The starting design is a 63-residue minibinder whose four strands lie against a bacterial carbohydrate kinase PfkB domain-containing protein.

Target sequence: MRLTRARLEELFEQFRKLKVLVVGDFFLDKYLHLDRRLSETSLETGLEAYQAVAVRPLPGAAGTVAKDIAALGAKALTLSVIGDDGEGYELVRALEGFGVGTSPLIRTPERHTPTYMKPLMRERQTAASTSSTASTSRTAPPPL

Starting binder sequence: SNIHITIIPLYFIPPLSGVETLVEVIFIDTYDEDTGEDIREEDIYLFDDDGNVTEEATLISRN

Backbone model:
């Protein structure tokens, strides 16, 4: 049976009362937004070289669960061990940006924060625009 | 891949029933390479004691 709007709102009200401790391995996932039009062949390796147009640090592994619990409106807290490093700082900032409680996290110099680079290719077409001036947008050139 | 799936099971008593209920939320995140937008689908399922889906909802949002 499909939830009515009123019942769905009551469900989310119940989510807001939840307090959830997320225990596990917390990763830093760095999403690299690449532009296919900016790629070039490296003279050094002979392989294609991509340039990132943006980098988005996001929580990964158990951090994904924690941020999604917070997205439901619940109070998410984290219990884990991460590095006392720059990546650990980025991970904490990303979690806090989603409203995840990070006070139980343990930061140690004895560990590196697990970090993964995740390339995402942007196609030729630019981001959509709704302005009337955007009526002059062009077809993107072919990929390399 | 451009698709990421997260499954969150929650046990609690819904306010209308007073019966302990399993709620499962499935997040399906898709990166649209053509527009550069993130698309999030949230599939919400409520289950009875026999493991049957009794209620459901789908929410879709774009970045």
């Amino acid at each position: 049976m499909r939830l009515t709007r009123a019942r769905l709102e009551e469900l989310f009200e119940q989510f807001r009362k939840l307090k959830v401790l997320v225990v596990g391995d917390f990763f830093l996932d760095k999403y690299l937004h690449l532009d296919r039009r900016l790629s070039e062949t490296s003279l050094e390796t002979g392989l294609e070289a991509y340039q990132a147009v943006a980098v988005r640090p996001l929580p990964g592994a158990a951090g994904t669960v924690a941020k999604d619990i917070a997205a439901l409106g619940a109070k998410a807290l984290t219990l884990s061990v991460i590095g006392d490093d720059g990546e650990g700082y980025e991970l904490v900032r990303a979690l806090e940006g989603f409203g995840v409680g990070t006070s139980p996290l343990i930061r140690t110099p004895e560990r590196h924060t697990p970090t993964y680079m995740k390339p995402l290719m942007r196609e030729r077409q630019t981001a959509a625009s709704t302005s009337s001036t955007a009526s002059t947008s062009r077809t993107a050139p072919p990929p390399l | 891949s451009n698709i990421h799936i997260t499954i969150i099971p929650l046990y609690f008593i819904p306010p209308l029933s007073g019966v302990e209920t399993l709620v499962e939320v499935i997040f399906i995140d898709t990166y649209d390479e053509d527009t550069g937008e993130d698309i999030r689908e949230e599939d919400i399922y409520l289950f009875d004691d026999d493991g049957n889906v009794t209620e459901e909802a789908t929410l879709i949002s774009r970045n």

The binder's Leu10, Phe12, Val23, Val25 and Phe27 cover a largely hydrophobic patch that includes the target's Leu11, Phe15, Leu18 and Leu72. Its fourth strand makes backbone hydrogen bonds with the target's Met1 and Leu3. Salt bridges join binder Asp38, Arg40 and Glu55 to target Arg56, Asp68 and Arg7, respectively.

Every structure here, and every judgment that binding rises, falls or holds steady, comes from computation rather than measurement. All mutations are in the binder, and each design is made from and compared with the best one so far, called the parent.

What happens when Thr35Leu and Arg40Lys are made together?

Prediction: The pair is strongly disfavored by the calculation. The parent's Thr35 sits in a loop with no steady target contact, while its Arg40, on the third strand, bridges to target Asp68 near the like-charged Lys67. Lysine keeps the charge but offers fewer hydrogen bonds. The variant cannot be placed reliably, so neither mutation can be singled out.

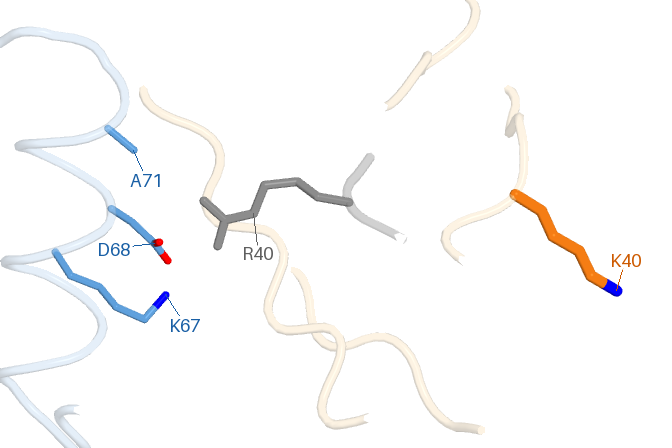
Arg40Lys is overlaid on the parent's pose near target Lys67, Asp68 and Ala71, with the old side chain gray, the new one orange and target residues blue. Throughout, dashed lines are the polar contacts of just the one model drawn; some don't hold up in repeat predictions, and the text doesn't count them.

How does Glu42Ile fare?

Prediction: The calculation favors it, and this design becomes the parent. Glu42, on the binder's third strand, only grazes target Phe12 and Leu72, and isoleucine makes no steady contact. Binder Leu16 also loses its contact with target Glu10, so added packing does not explain the gain. Removing a charge beside a hydrophobic patch may help, as may isoleucine's preference for strands.

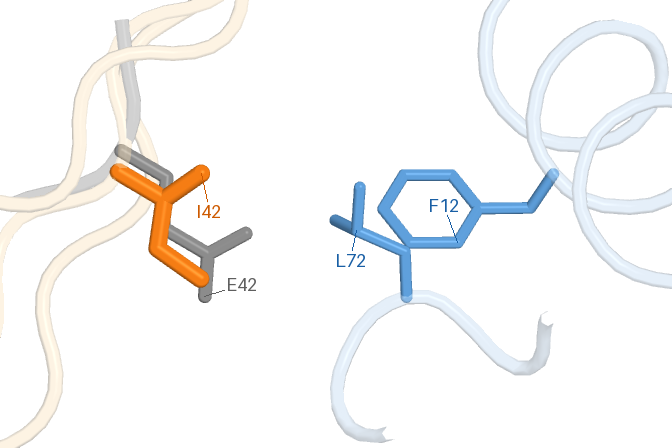
Glu42Ile is shown with target Phe12 and Leu72.

What follows from Arg40Tyr with Glu56Leu?

Prediction: This design is heavily disfavored. Tyrosine cannot reproduce the salt bridge from binder Arg40 to target Asp68. Binder Glu56 bonds to target Met1 and Leu3 through its backbone, which leucine could in principle also do. The lost bridge is thus a plausible cause, but there is no dependable model of the complex to check.

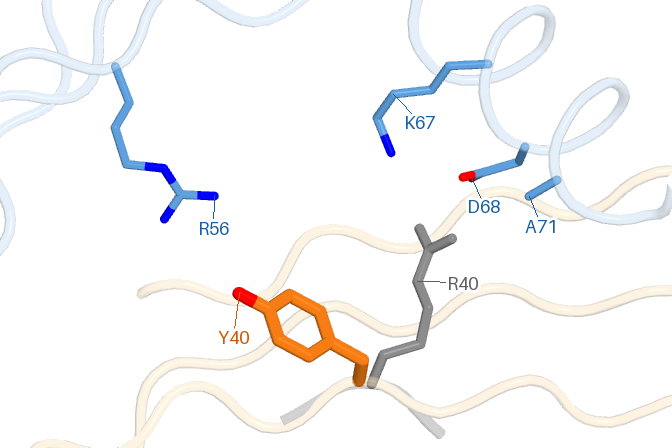
Arg40Tyr is overlaid on the parent's pose near target Arg56, Lys67, Asp68 and Ala71.

How does the design respond to Phe27Leu and Glu33Asp?

Prediction: The calculation disfavors the combination. On the binder's second strand, Leu27 still meets target Asp68 and Leu72, as phenylalanine did. In the following loop, Glu33 rests against target Met121, which the shorter aspartate hardly reaches. The binder shifts and gains contacts, including a salt bridge from its Asp29 to target Lys67, but these apparently do not make up for the smaller side chains.

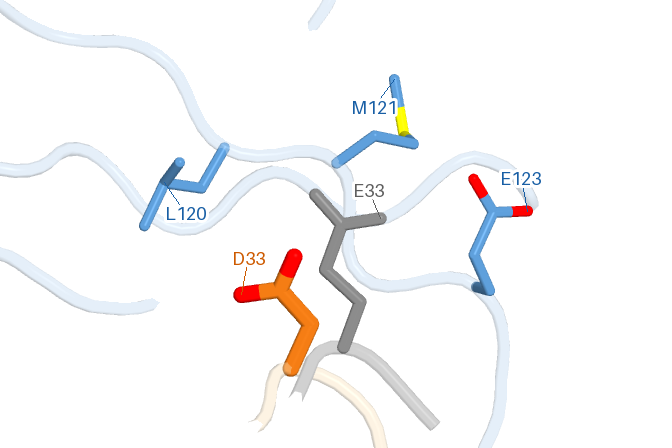
Glu33Asp is shown with target Leu120, Met121 and Glu123.

What is the effect of Asp38Ser plus Thr58Val?

Prediction: The calculation finds little difference, and the parent stays. Serine gives up the salt bridge from the binder's third strand to target Arg56. On the fourth strand, Val58 brushes target Arg2 where threonine had no steady partner, and binder Leu46 gains contact with target Leu3. The bridge seems dispensable, unless these gains mask its loss.

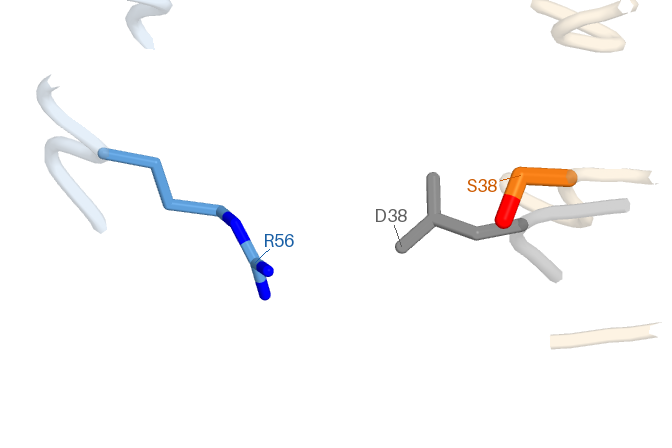
Asp38Ser is shown with target Arg56.

Where do Asp29Gly and Tyr31Ala lead?

Prediction: They are strongly disfavored. Glycine removes a like-charge encounter between binder Asp29 and target Asp68, but may also loosen the second strand. The ring of binder Tyr31 lies against target His33 and Leu120, whereas alanine only skims the target's own Tyr31. The pose shifts, and either lost packing or a floppier strand could be responsible.

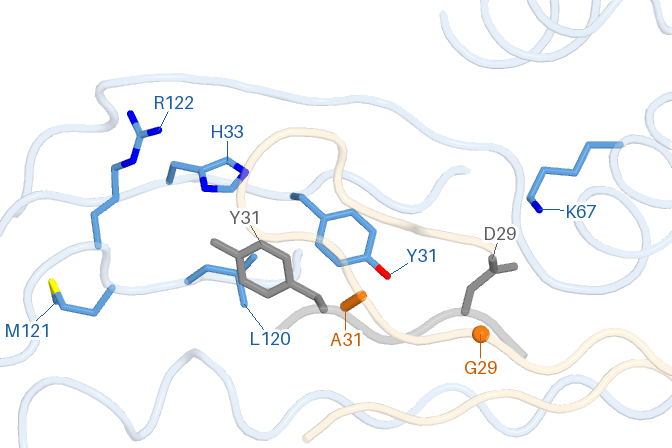
Tyr31Ala and Asp29Gly are shown with target residues including Tyr31, His33, Lys67 and Leu120.

What comes of pairing Val25Met with Gly36Gln?

Prediction: The calculation disfavors this by a wide margin. The parent's Val25, on the second strand, sits against target Leu72, and its Gly36 lightly touches target Arg122. Methionine might crowd the hydrophobic patch, and glutamine might strain a backbone suited to glycine. Both ideas remain untested because the variant's position on the target is uncertain.

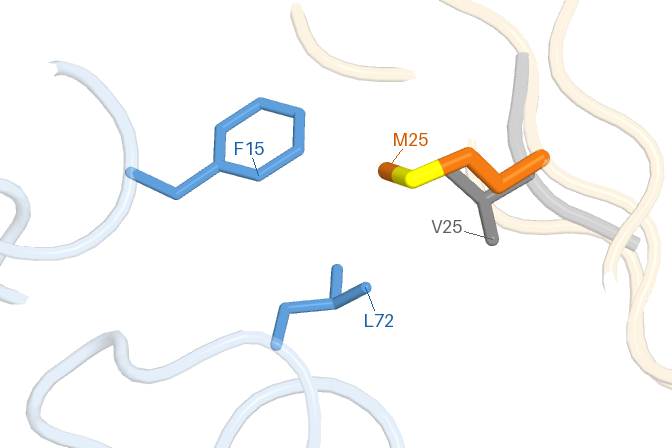
Val25Met is shown with target Phe15 and Leu72.

How do Phe12Trp and Phe27Tyr perform?

Prediction: Together they are sharply disfavored, and no trustworthy pose emerges. In the parent, Phe12 on the first strand contacts target Phe15 and Leu18, while Phe27 contacts target Asp68 and Leu72. Both replacements stay aromatic but add bulk and a polar group, which a close-fitting, largely nonpolar surface may not accommodate.

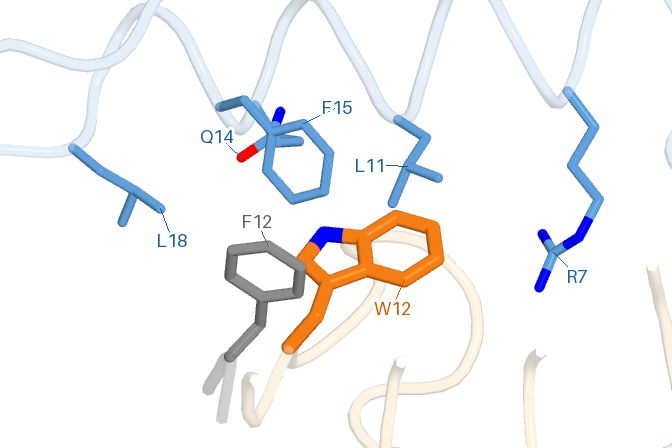
Phe12Trp is shown with target Arg7, Leu11, Gln14, Phe15 and Leu18.

What do Ile5Glu and Leu59Phe do?

Prediction: The pair is favored by the calculation and carried forward. Binder position 5, in a loop, has no steady contact before or after. On the fourth strand, Leu59 meets target Phe12, whereas phenylalanine meets target Leu8. The pose shifts, adding contacts from binder Phe27 to target Ala71 and from binder Leu46 to target Leu3. Better hydrophobic seating is plausible, though the mutations' shares are unknown.

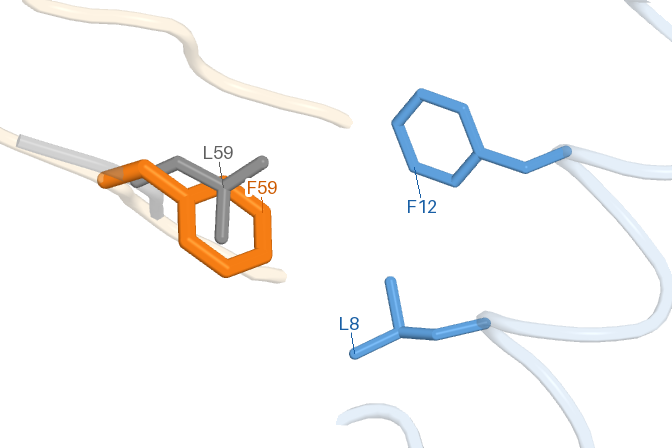
Leu59Phe is shown with target Leu8 and Phe12.

What if Leu16Phe accompanies Glu55Arg?

Prediction: This design is strongly disfavored. At the end of the binder's first strand, Phe16 touches target Arg7, Glu10 and Leu11, where leucine met only Glu10. On the fourth strand, Arg55 keeps contact with target Leu3 but forfeits the salt bridge to Arg7, and binder Thr54 loses its backbone bond to target Met1. The charge reversal may outweigh the extra packing, or the ring itself may fit poorly.

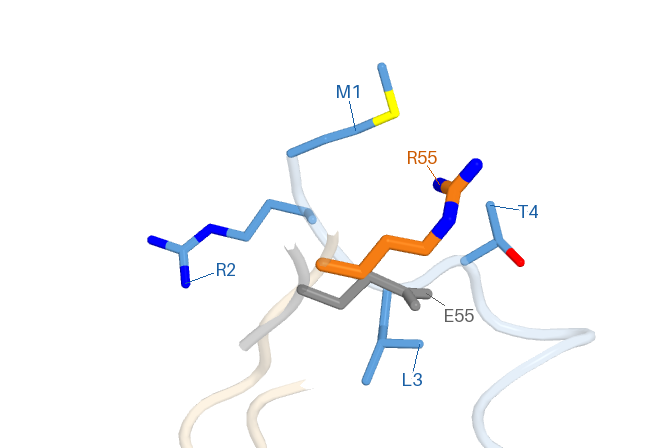
Glu55Arg is shown with target Met1, Arg2, Leu3 and Thr4, the old binder laid onto the new pose.

How are Phe12Asp and Asp38Glu judged?

Prediction: The calculation disfavors them. Binder Phe12 now rests on target Gln14 and Phe15, and aspartate keeps neither contact. Binder Val25 and Phe27 also lose touch with target Phe15 and Ala71, respectively. Since Glu38 preserves the bridge to target Arg56, replacing a hydrophobic ring with a small charged group is the likelier cause.

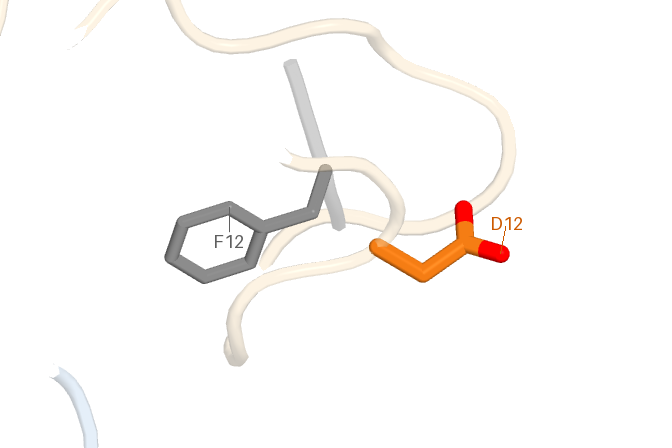
Phe12Asp is shown with the old binder laid onto the new pose and no target residue near enough to draw.

What results from Leu16Arg and Glu56Ile?

Prediction: The design is heavily disfavored. Binder Leu16 lies against target Glu10, but arginine finds no steady partner despite having the complementary charge. Binder Ile56 retains the backbone bonds to target Met1 and Leu3, although the pose shifts. Lost leucine packing is a reasonable suspect, but Ile56 may contribute.

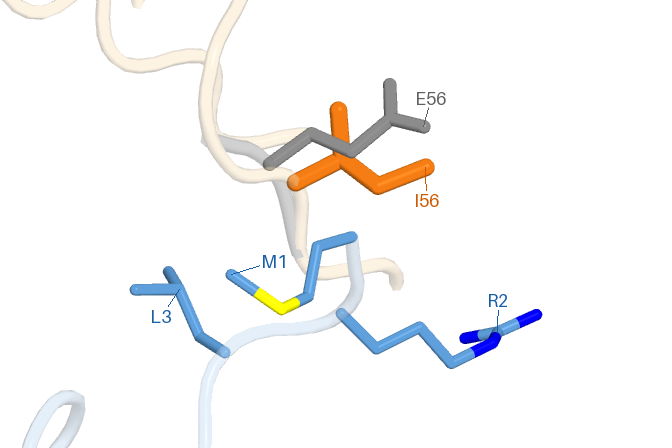
Glu56Ile is shown with target Met1, Arg2 and Leu3.

What about Asn2Asp combined with Glu55Pro?

Prediction: The calculation strongly disfavors the pair and gives no reliable placement. The parent's Asn2, in a loop, has no steady contact, while its Glu55 touches target Leu3 and bridges to Arg7. Proline removes that charge and a backbone hydrogen-bond donor, so it could disturb both the bridge and the strand that pairs with the target.

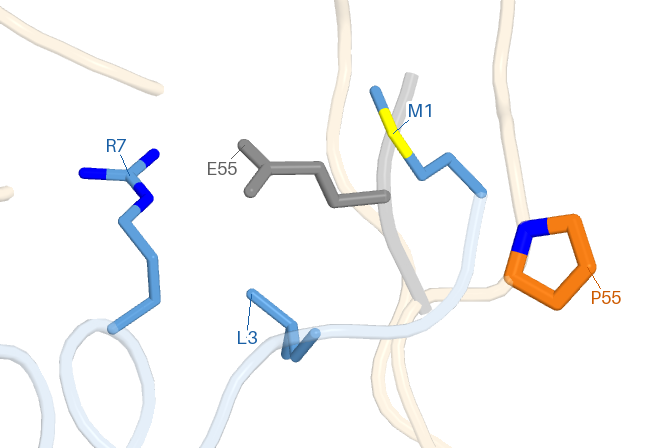
Glu55Pro is overlaid on the parent's pose near target Met1, Leu3 and Arg7.

How do Pro15Arg and Tyr45Phe compare with the parent?

Prediction: They are favored, giving a new parent. On the binder's first strand, Pro15 sits against target Gln14, which arginine only brushes. On the third, Phe45 meets target Arg138, whereas tyrosine had no steady contact. This new contact or a more regular strand without proline could help, but the contacts do not settle it.

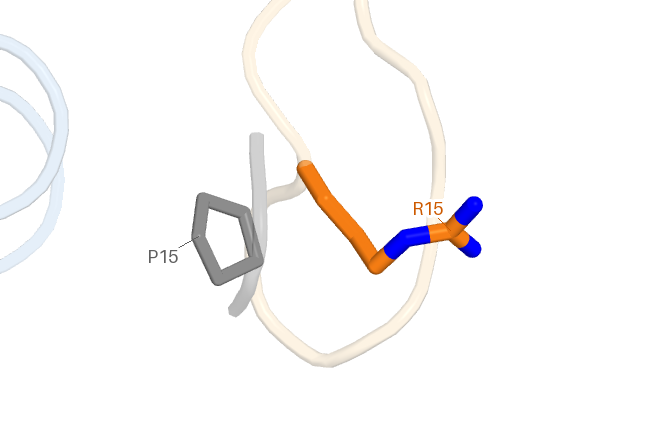
Pro15Arg is shown with the old binder laid onto the new pose and no target residue within drawing range.

What changes with Glu24Arg and Phe47Trp?

Prediction: This pair is disfavored by the calculation. Neither position, on the binder's second and third strands, has a steady target contact before or after, yet the pose shifts. Direct contacts offer no explanation, and an effect on the binder's own sheet is only a possibility.

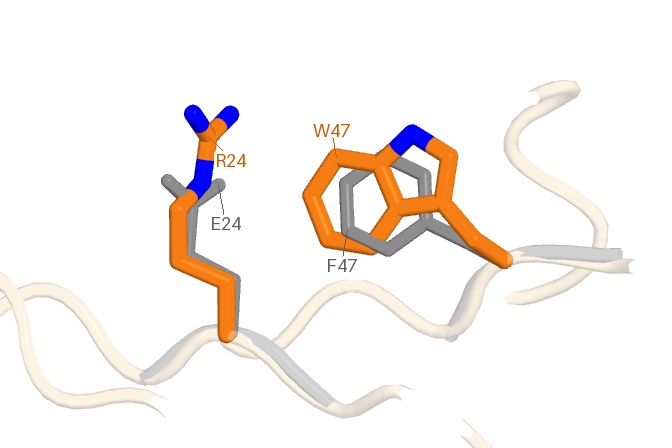
Phe47Trp and Glu24Arg are shown with the old binder laid onto the new pose and no target residue close enough to appear.

What happens with Pro14Val and Glu33Arg?

Prediction: The calculation favors this design, and both mutations carry forward. On the first strand, Val14 adds target Phe15 to proline's contact with Gln14. Binder Glu33 touched target Leu120, whereas Arg33 makes a salt bridge and a backbone hydrogen bond with target Glu123, a pairing that may offset the nearby positive charge of target Arg36. Binder His4 also gains a hydrogen bond to target Tyr31, and binder Glu5 a bridge to target Lys67.

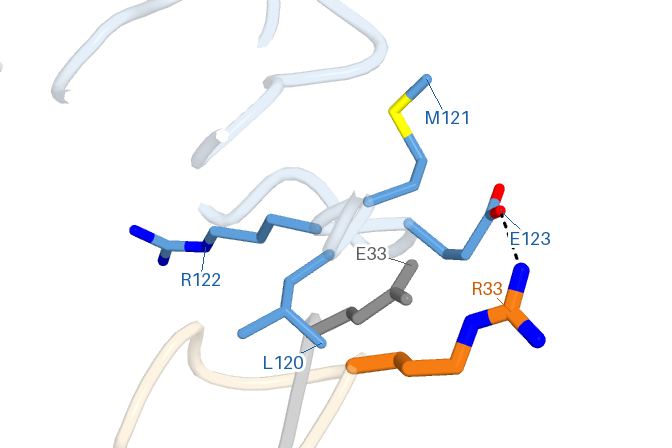
Glu33Arg is shown with target Leu120, Met121, Arg122 and Glu123.

How does Leu16His fare on its own?

Prediction: It is strongly disfavored. Binder Leu16 now nestles against target Arg7, Glu10 and Leu11, while histidine only grazes the first two. Neighboring binder Ser17 also loses its backbone hydrogen bond to target Glu10. Taken with the phenylalanine and arginine designs, this isolated mutation suggests that the site needs leucine's shape as well as its nonpolar character.

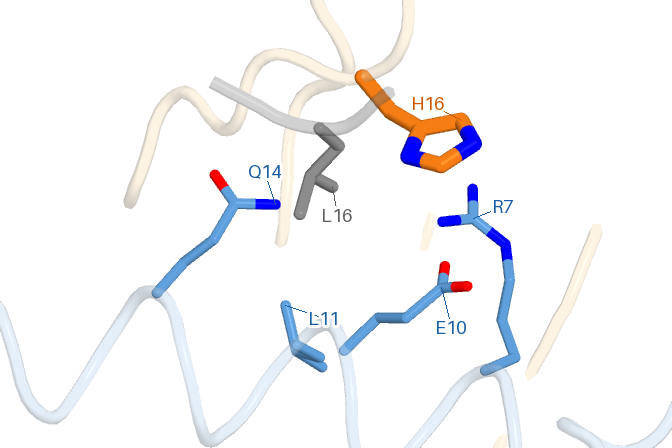
Leu16His is shown with target Arg7, Glu10, Leu11 and Gln14.

What does the reversion Val14Pro do?

Prediction: It is neither favored nor disfavored to any clear degree, so valine stays. Proline keeps target Gln14 but loses Phe15. The binder's His4 hydrogen bond and Glu5 bridge disappear, while its Ile8 and Ile44 regain contacts with target Thr64 and Leu3. Since Arg33 remains, the earlier gain probably comes mainly from Glu33Arg.

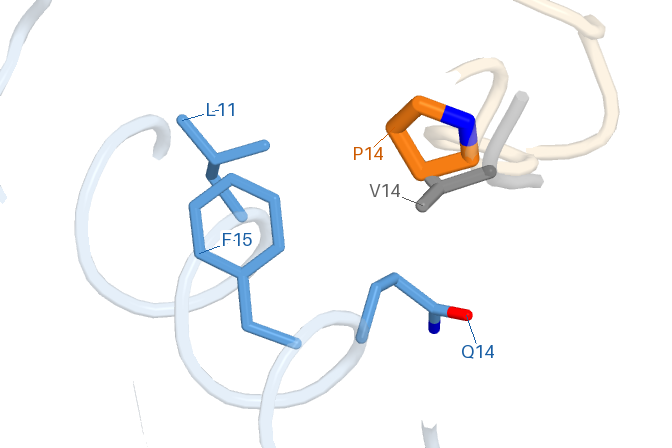
Val14Pro is shown with target Leu11, Gln14 and Phe15.

The best design overall carries Ile5Glu, Pro14Val, Pro15Arg, Glu33Arg, Glu42Ile, Tyr45Phe and Leu59Phe. The calculation strongly favors it over the start and models its interface with confidence.

Final binder sequence: SNIHETIIPLYFIVRLSGVETLVEVIFIDTYDRDTGEDIREIDIFLFDDDGNVTEEATFISRN

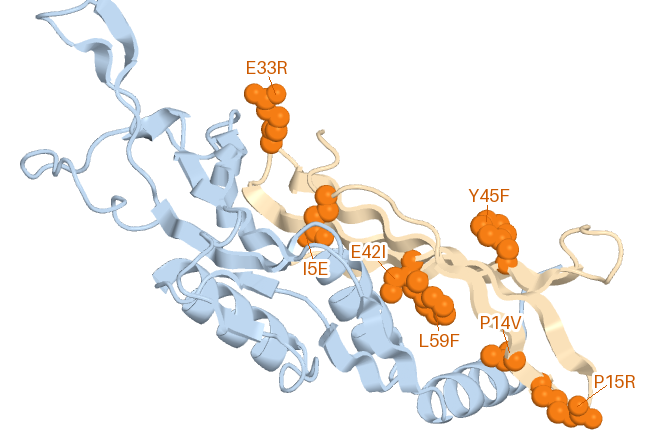
The final complex has the target in pale blue, the binder in pale orange and side chains that differ from the start as orange spheres.

For this target, the predictions favor close-fitting nonpolar cover of its Leu3, Leu8, Leu11, Phe15, Leu18 and Leu72. The binder supplies this with phenylalanines at 12, 27 and 59, valines at 23 and 25, Ile44, Leu46 and Leu16, the position with the most direct evidence. They also favor keeping binder Tyr31 against target His33 and Leu120, and the backbone of binder residue 56 paired with target Met1 and Leu3.

Around that core, the predictions favor matched charges: binder Arg33 with target Glu123, binder Arg40 with target Asp68, and binder Glu55 with target Arg7. Binder positions 14 and 38 appear more forgiving, and position 42 does better as isoleucine than as glutamate. The changes to avoid are polar or bulkier residues at 12 and 16, resizing 25 or 27, trimming Tyr31, and replacing Arg40 or Glu55, although most of these warnings rest on paired mutations.